# Design review: a minibinder for Ribonuclease M5

The target is Ribonuclease M5 from *Dialister micraerophilus*, possibly a single domain of it.

Target sequence: MIRQVIIVEGKSDEARIKQAVEADVITTGGLSLRSVVVEEIRFAYEKRGIIILTDPDGPGEKIRKRLTRLFPDALHAFIPKSKASTSKDVGIENASCESIREALLNLKINYQKDSKEFSMKDLIENNLSGAEKCVEKRNKVGALLGIGYGNSKQFLKKLNHFGITRDDWNKAIRMCGDEND

Starting binder: QTEKEELFRIVDDIFFKMFLRLRKMFREYEEKHGFGDDDDEPVQPFRMMFRMLRAMEKEMMAALQ

Predicted starting complex, target first:
């Protein structure tokens, strides 16, 4: 039984999580984060702690950002977009139980202090921004680093906020280059 | 002191499980009656019950001191 309450977006996500692990789950019900839902999450945060596990897409990252501001000590789980996608949609409800368990074994901590280790130059020099097929490469590197989906800005912020070392980065870049070459 | 700590844990677990149950019941009620996520009127009874639950927990924890 996982002690922390897992925060997901919807009931389908909740159902899939409960198939994968024994845990309590709270759904946000959407981007609005109604005040009553925030009250529920705050109680869970204070009593058990929370794990934020949102869809690996733009709306999911916006929810993660808002929850992070409200709950700075939350733990973070990331599922690669490729493992949560079908031909028709993206969502945790599409992820295998194995992918969910893997994400929950590789939790990240948001370090409140903004690291300046990485810059946009790092992304550009490695073809993760502004290059042909940069989105595909960025998603692959994100999966290797365990920080999931993000546009260039979101990706850079996650590199600097979730304890990614330069060594981690170098290994992921090398593996992605080797695998694609 | 260990027994006192165990009683606090038991009370904490009971109230947390009651919270989860109450939340689930209210979400089922909202769905059954077609209430959306922006309808404040349907959520007021839940907020009152939730706040009463928290107040009861605080009183029981204080009594165990």
């Amino acid at each position: 039984m996982i002690r922390q309450v897992i925060i997901v977006e919807g009931k389908s996500d909740e159902a899939r999580i409960k198939q994968a692990v024994e845990a309590d789950v709270i759904t946000t019900g959407g981007l609005s984060l109604r005040s009553v839902v925030v009250e529920e999450i705050r109680f869970a945060y204070e009593k058990r702690g929370i794990i934020i596990l949102t869809d690996p897409d733009g709306p999911g990252e916006k929810i993660r950002k808002r929850l992070t501001r409200l709950f700075p000590d939350a733990l973070h789980a990331f599922i690669p977009k490729s493992k949560a996608s079908t031909s028709k949609d993206v969502g945790i409800e599409n992820a295998s139980c194995e992918s969910i368990r893997e994400a929950l074994l590789n939790l990240k901590i948001n370090y409140q202090k903004d690291s300046k280790e990485f810059s946009m130059k790092d992304l550009i020099e490695n073809n993760l921004s502004g290059a042909e097929k940069c989105v595909e490469k960025r998603n692959k590197v994100g999966a290797l680093l365990g920080i999931g989906y993000g546009n260039s800005k979101q990706f850079l912020k996650k590199l600097n906020h979730f304890g990614i070392t330069r060594d981690d980065w170098n290994k992921a870049i090398r593996m992605c280059g080797d695998e694609n070459d | 002191q260990t027994e006192k700590e165990e009683l606090f844990r038991i009370v904490d677990d009971i109230f947390f499980k009651m919270f989860l149950r109450l939340r689930k019941m209210f979400r089922e009620y909202e769905e059954k009656h077609g209430f959306g996520d922006d309808d404040d009127e349907p959520v007021q009874p839940f907020r009152m019950m939730f706040r009463m639950l928290r107040a009861m927990e605080k009183e029981m924890m204080a009594a165990l001191q």

No binding was measured; every structure and outcome here is a computed prediction.

## Around target F43, K47 and R48

D12L: a far worse binder than the starting design, by prediction. In the parent, D12 on binder helix 1 forms salt bridges with K47 and R48 at the end of a target helix. Leucine is similar in size but uncharged, and the design no longer settles into a reliable pose. This basic patch probably needs an acidic partner.

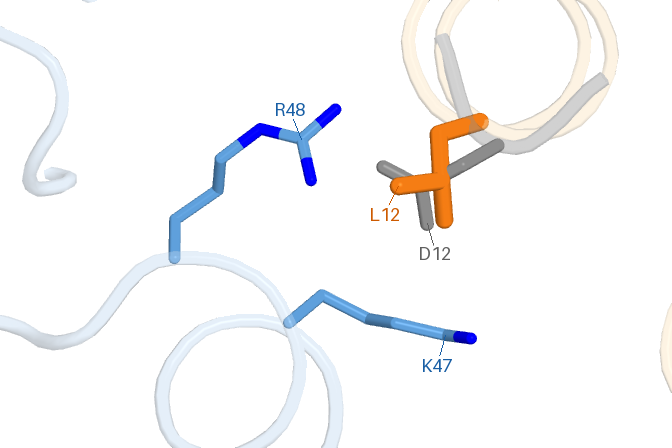
Binder mutation D12L is laid onto the parent's pose near target K47 and R48, with the old side chain gray, the new one orange and target residues blue. Here and below, any dashes link polar atoms that lie close in one sampled model; the text counts only contacts that most of the models share.

In silico, F19H should leave affinity about where it is. F19, on helix 1, lies against target I26, E40 and F43. The smaller, more polar histidine keeps only F43, the pose shifts, and binder D13 loses its salt bridge to target R48. A flat ring against F43 may be enough here, but with no gain the parent stays.

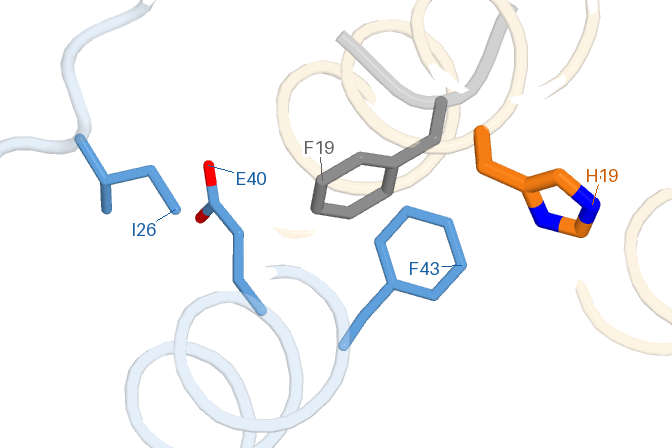
Binder mutation F19H is shown with target I26, E40 and F43.

For F50L, the consequence is that predicted binding improves. F50, on helix 2, rests on target E39 and F43, whereas leucine makes no consistent contact with the target. The contacts do not explain the gain, though a smaller side chain that favors helices might let helix 2 sit more comfortably. This design becomes the parent.

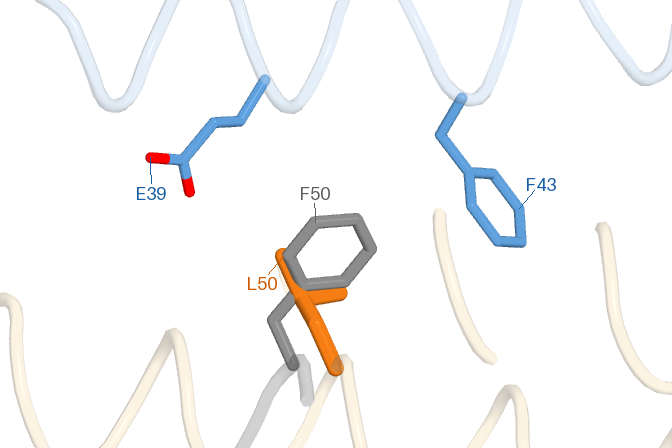
Binder mutation F50L is shown with target E39 and F43.

## Target R34 and the helix that follows it

The effect of E30D on predicted target engagement is a large reduction. E30, late in helix 1, pairs with R34 in a target loop, and aspartate keeps that salt bridge. Elsewhere, binder F16 comes off target A44 and binder D37 stops lying against target R34. The shorter side chain may hold its partner only by disturbing the fit nearby, so preserving a charge does not guarantee preserving an interface.

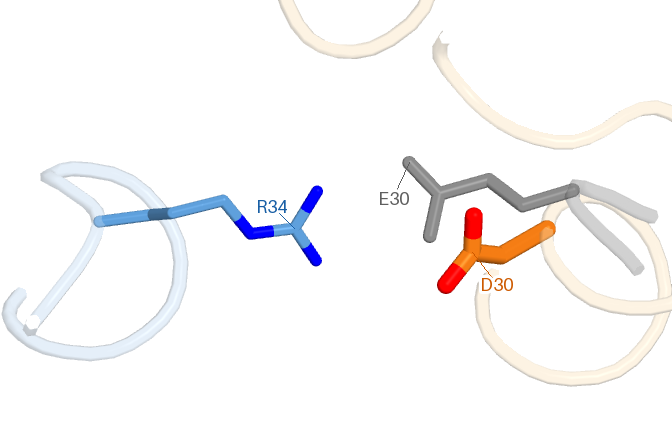
Binder mutation E30D is shown with target R34.

R47I — the prediction: worse. Binder R47, on helix 2, donates a hydrogen bond to target S35 and lies along target E39, forming a salt bridge with it. Isoleucine offers only nonpolar contact, with target S35, V36 and E39. Binder F26 picks up target V36, and binder L50 reaches target E39 and E40. However, binder F16 leaves target F43 and A44, and binder R23 loses its hydrogen bond to the target V25 backbone. The added packing apparently cannot replace arginine's polar interactions.

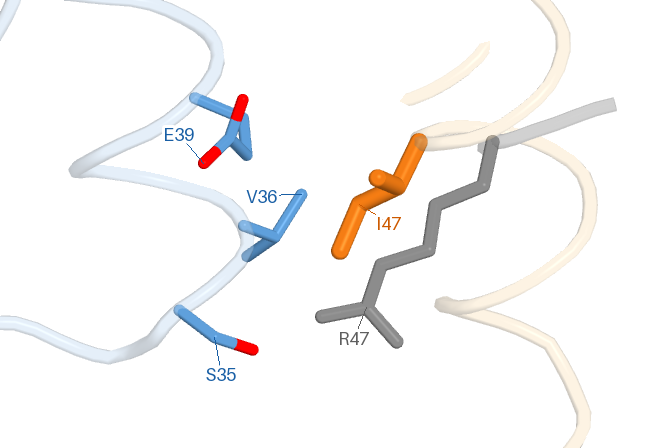
Binder mutation R47I is shown with target S35, V36 and E39.

R47A: a much weaker binder in the model. Alanine gives up arginine's hold on target S35 and E39 and keeps no stable contact. Binder D39 gains a hydrogen bond to the target S35 backbone, and binder E57 settles against target K47. Meanwhile binder F16 loses target F43, and binder R23 and D37 lose their backbone hydrogen bonds with target V25 and R34, respectively. Together with R47I, this suggests that bulk helps here and that arginine's charged tip adds more.

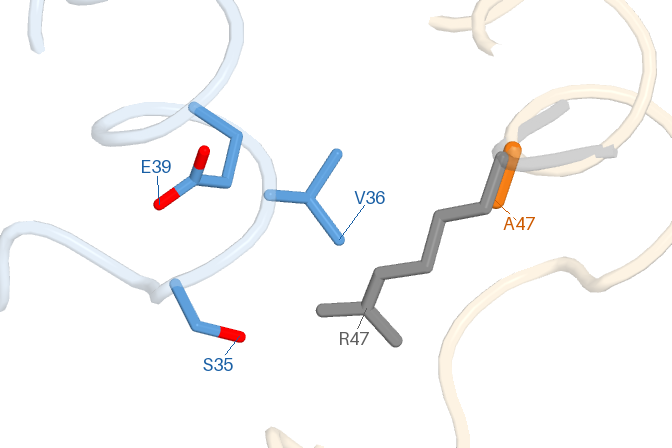
Binder mutation R47A is shown with target S35, V36 and E39.

## The middle of helix 1 and the binder loop

In silico, F16L should lower affinity sharply. F16, on helix 1, nestles among target V5, F43, A44, K47 and R48, where a strand meets a helix. With leucine, the model cannot place the binder with confidence. Leucine is still hydrophobic, so the site probably needs the breadth of the ring to span its nonpolar side chains and the aliphatic stems of its basic ones.

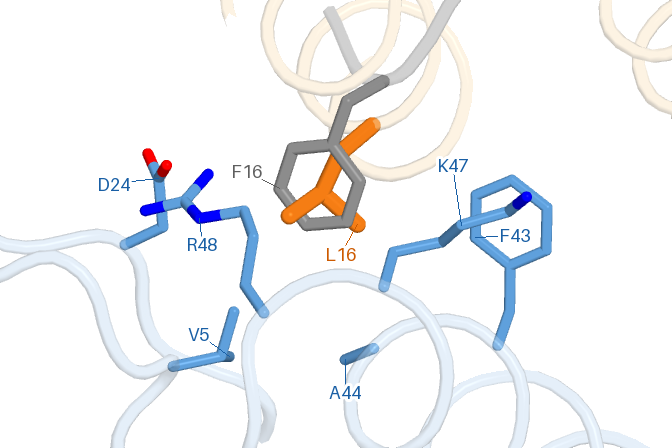
Binder mutation F16L is shown with target V5, D24, F43, A44, K47 and R48.

With D39T, predicted binding worsens greatly. Binder D39, in the loop between the helices, only grazes target R34, and threonine makes no lasting contact. The binder moves: its K17 pairs with target D24, and its K24 pairs with target E14 while approaching the like-charged target K18. Binder F16, F19 and R23 lose target A44, E40 and the V25 backbone, respectively. So slight an original contact hardly explains the drop; the aspartate may shape the loop or add useful negative charge near R34.

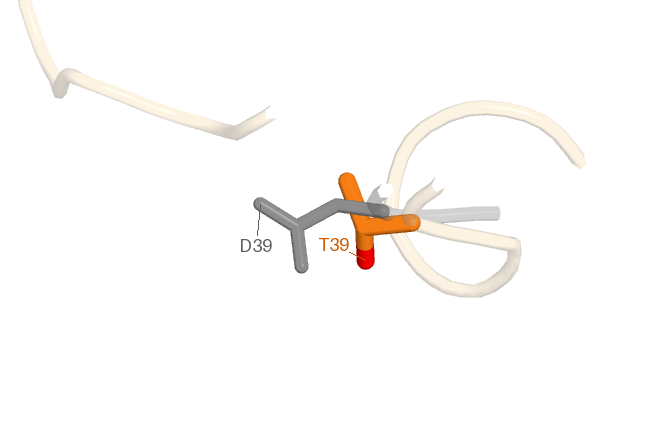
Binder mutation D39T is shown with the parent laid onto the new pose and no target residue near enough to draw.

R23I reduces modelled target engagement relative to the parent. R23, on helix 1, reaches across target I26 and E40 and hydrogen bonds to the backbone of V25 in a target strand. Isoleucine cannot make that bond and instead sits on target E40 and F43 in a shifted pose. Binder K17, F26 and R27 gain contacts with target D24, V36 and the T27 backbone, respectively, while binder F19, E31 and D37 lose theirs with target E40, K11 and R34. The bond to the strand likely helps set the position of helix 1.

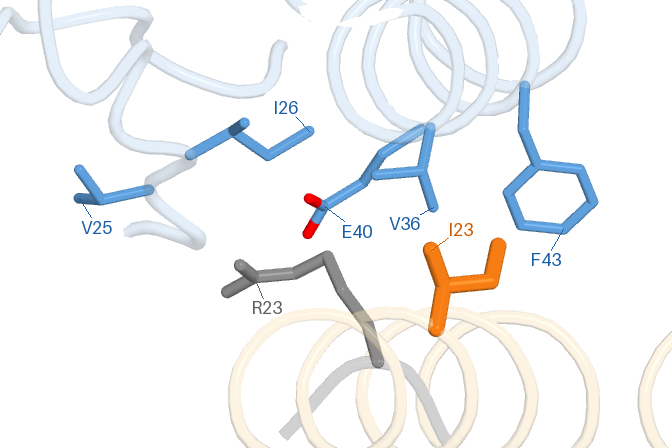
Binder mutation R23I is shown with target V25, I26, V36, E40 and F43.

## The target's basic patch and V25 strand

E57H — the computed verdict: far worse. E57, toward the end of helix 2, forms a salt bridge with target K47, the lysine that binder D12 also engages. Histidine is mostly neutral and a poor partner for lysine, and no dependable pose emerges. Target K47 may need an acid from each binder helix.

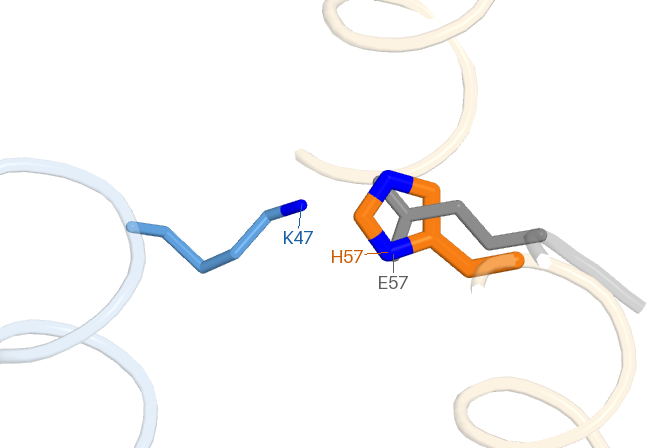
Binder mutation E57H is laid onto the parent's pose beside target K47.

D12E: a worse binder, according to the model. Glutamate keeps the salt bridge to target R48 but drops the one to target K47. Binder R47 gains contact with target V36, while binder R23 loses its hydrogen bond to the target V25 backbone. Retaining the charge seems to limit the damage compared with leucine, but aspartate's shorter reach appears better matched to the basic pair.

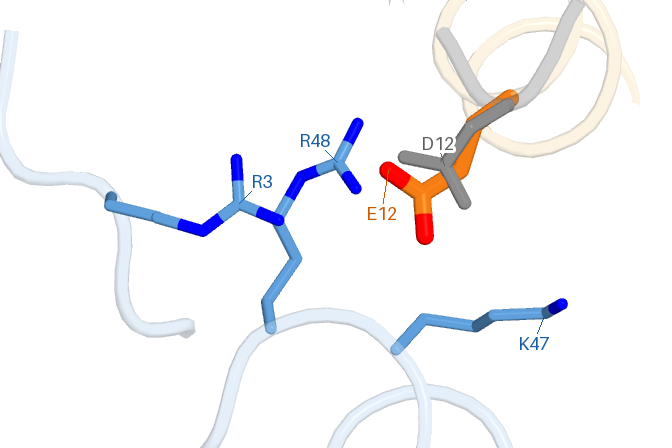
Binder mutation D12E is shown with target R3, K47 and R48.

In silico, R23Q should weaken affinity substantially. Glutamine can donate hydrogen bonds, but it is shorter than arginine and uncharged, and here it touches only target E40, losing V25 and I26. Binder D37 also lets go of target R34. Binder R27 moves away from that same arginine, but relieving the like-charge pairing does not rescue the design. Glutamine fares worse than isoleucine, perhaps because it supplies neither arginine's reach nor much nonpolar surface.

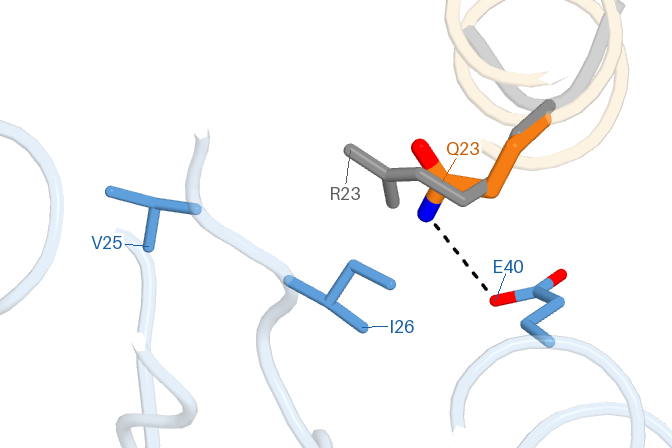
Binder mutation R23Q is shown with target V25, I26 and E40.

The computed consequence of D12Y is that binding worsens drastically. Tyrosine puts a large neutral ring where aspartate paired with target K47 and R48, and the binder's placement becomes uncertain. Rings can interact favorably with cations, but that does not seem to suffice here. Of the replacements for D12, only the acidic one preserves a credible pose.

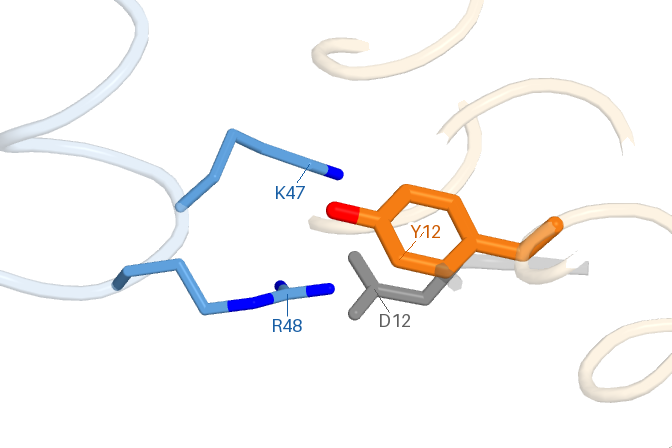
Binder mutation D12Y is laid onto the parent's pose beside target K47 and R48.

The effect of R23A on predicted engagement is a steep fall. Alanine removes the hydrogen bond donor for target V25 and most of the chain that covers target I26 and E40, and the model finds no convincing complex. Read alongside isoleucine and glutamine, this suggests that the position needs both packing surface and a long reach to the strand.

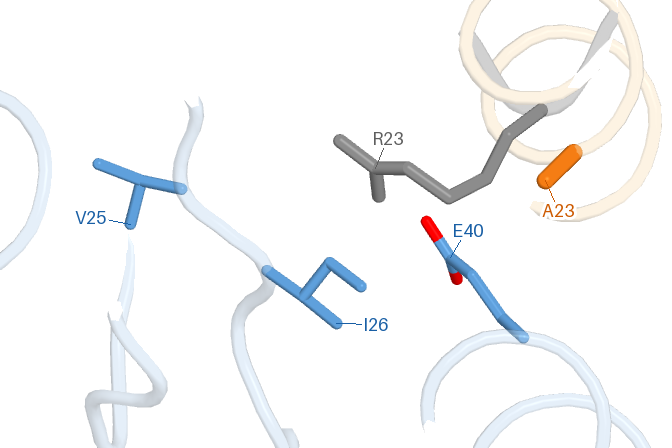
Binder mutation R23A is shown with target V25, I26 and E40.

## The end of helix 1, the loop and helix 2

E31Q — the prediction: no real difference. E31, at the end of helix 1, forms a salt bridge with target K11, and neutral glutamine keeps no persistent contact. That pair probably contributes little, as is common for salt bridges exposed to water. The parent is retained.

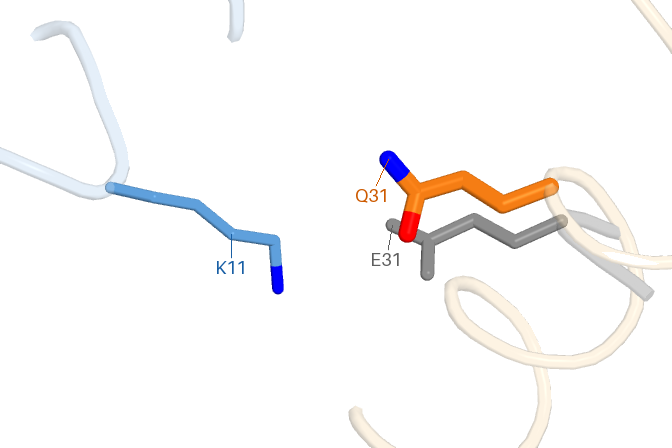
Binder mutation E31Q is shown with target K11.

E57G: a far poorer binder, as modelled. Glycine removes the side chain that pairs with target K47, and no trustworthy pose remains. It may also loosen helix 2, but since histidine fares similarly, the missing carboxylate is the simpler shared explanation.

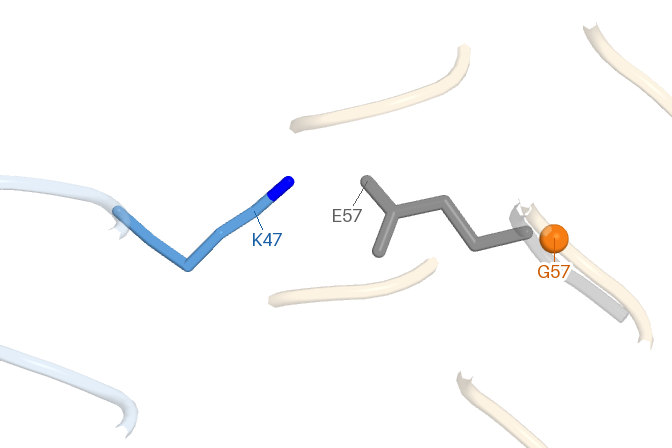
Binder mutation E57G is laid onto the parent's pose beside target K47.

In silico, D37H should cut affinity severely. In the parent, binder loop residue D37 lies against target R34, with a salt bridge and a backbone hydrogen bond. Histidine holds none of these, and the pose changes. Binder K17 and L20 find target D24 and I26, respectively, but binder F19 leaves target E40 and binder R23 leaves target V25 and I26. As with D39T, removing an acid from the loop seems to unsettle helix 1 as well.

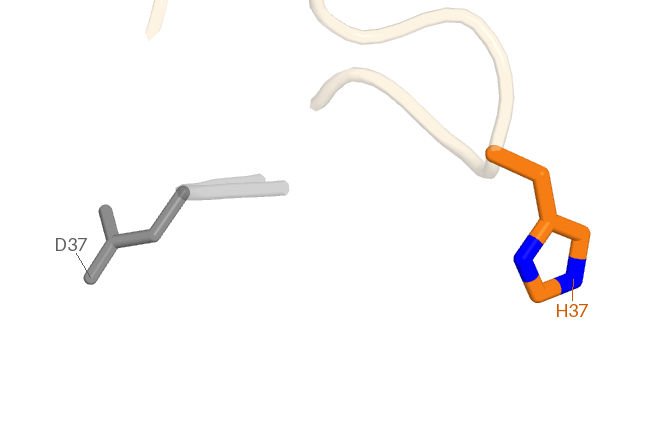
Binder mutation D37H is shown with the parent laid onto the new pose and no target residue close enough to draw.

With F46Y, predicted binding improves greatly. Binder F46, on helix 2, sits against target V36 and E40. Tyrosine keeps that packing and adds a hydrogen bond to E40, as expected of a hydroxyl beside a carboxylate. The binder loop also changes its grip on target R34: D37 no longer lies against it, G36 gains a backbone hydrogen bond, and D38 packs there with a salt bridge. The new bond to E40 and the rearranged loop probably both contribute. This mutation is kept.

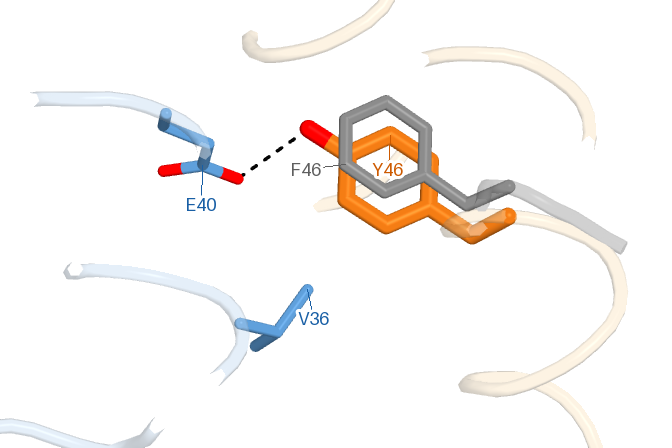
Binder mutation F46Y is shown with target V36 and E40.

## What the target wants

The best design is F46Y/F50L, which has a confidently modelled interface and is predicted to bind far better than the start.

Final binder: QTEKEELFRIVDDIFFKMFLRLRKMFREYEEKHGFGDDDDEPVQPYRMMLRMLRAMEKEMMAALQ

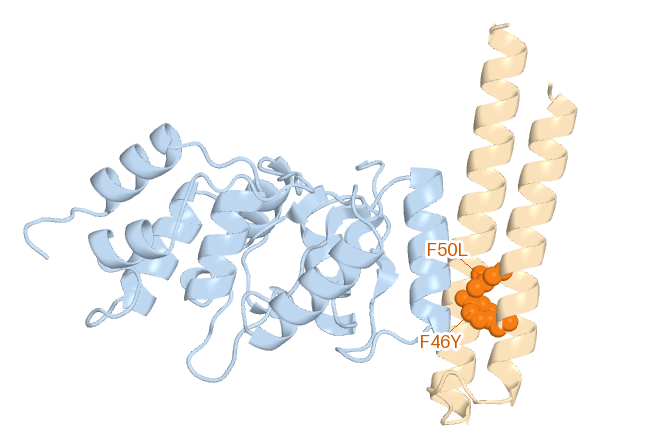
The whole final complex is shown with the target pale blue, the binder pale orange and binder Y46 and L50 as orange spheres.

The predictions favor acids against the target's basic sites. Binder D12 and E57 serve the K47 and R48 patch, while binder E30 and the acidic loop face target R34. Length appears to matter as well as charge, with aspartate preferred at 12 and glutamate at 30.

Between those sites, the model favors phenylalanine at binder position 16 for the surface around target V5 and A44. It favors arginine at 23 to reach the target V25 backbone, and arginine at 47 for target S35 and E39. Tyrosine at binder position 46 both covers target V36 and hydrogen bonds to target E40, and leucine is preferred to phenylalanine at 50. Binder positions 19 and 31 tolerate histidine and glutamine, respectively. Binder R27, R51 and R54 pair with target E40, E39 and E46, though their importance is untested.

On these predictions, avoid neutralizing binder D12, E57, D37 or D39, shrinking F16, or trading R23 or R47 for shorter, uncharged side chains.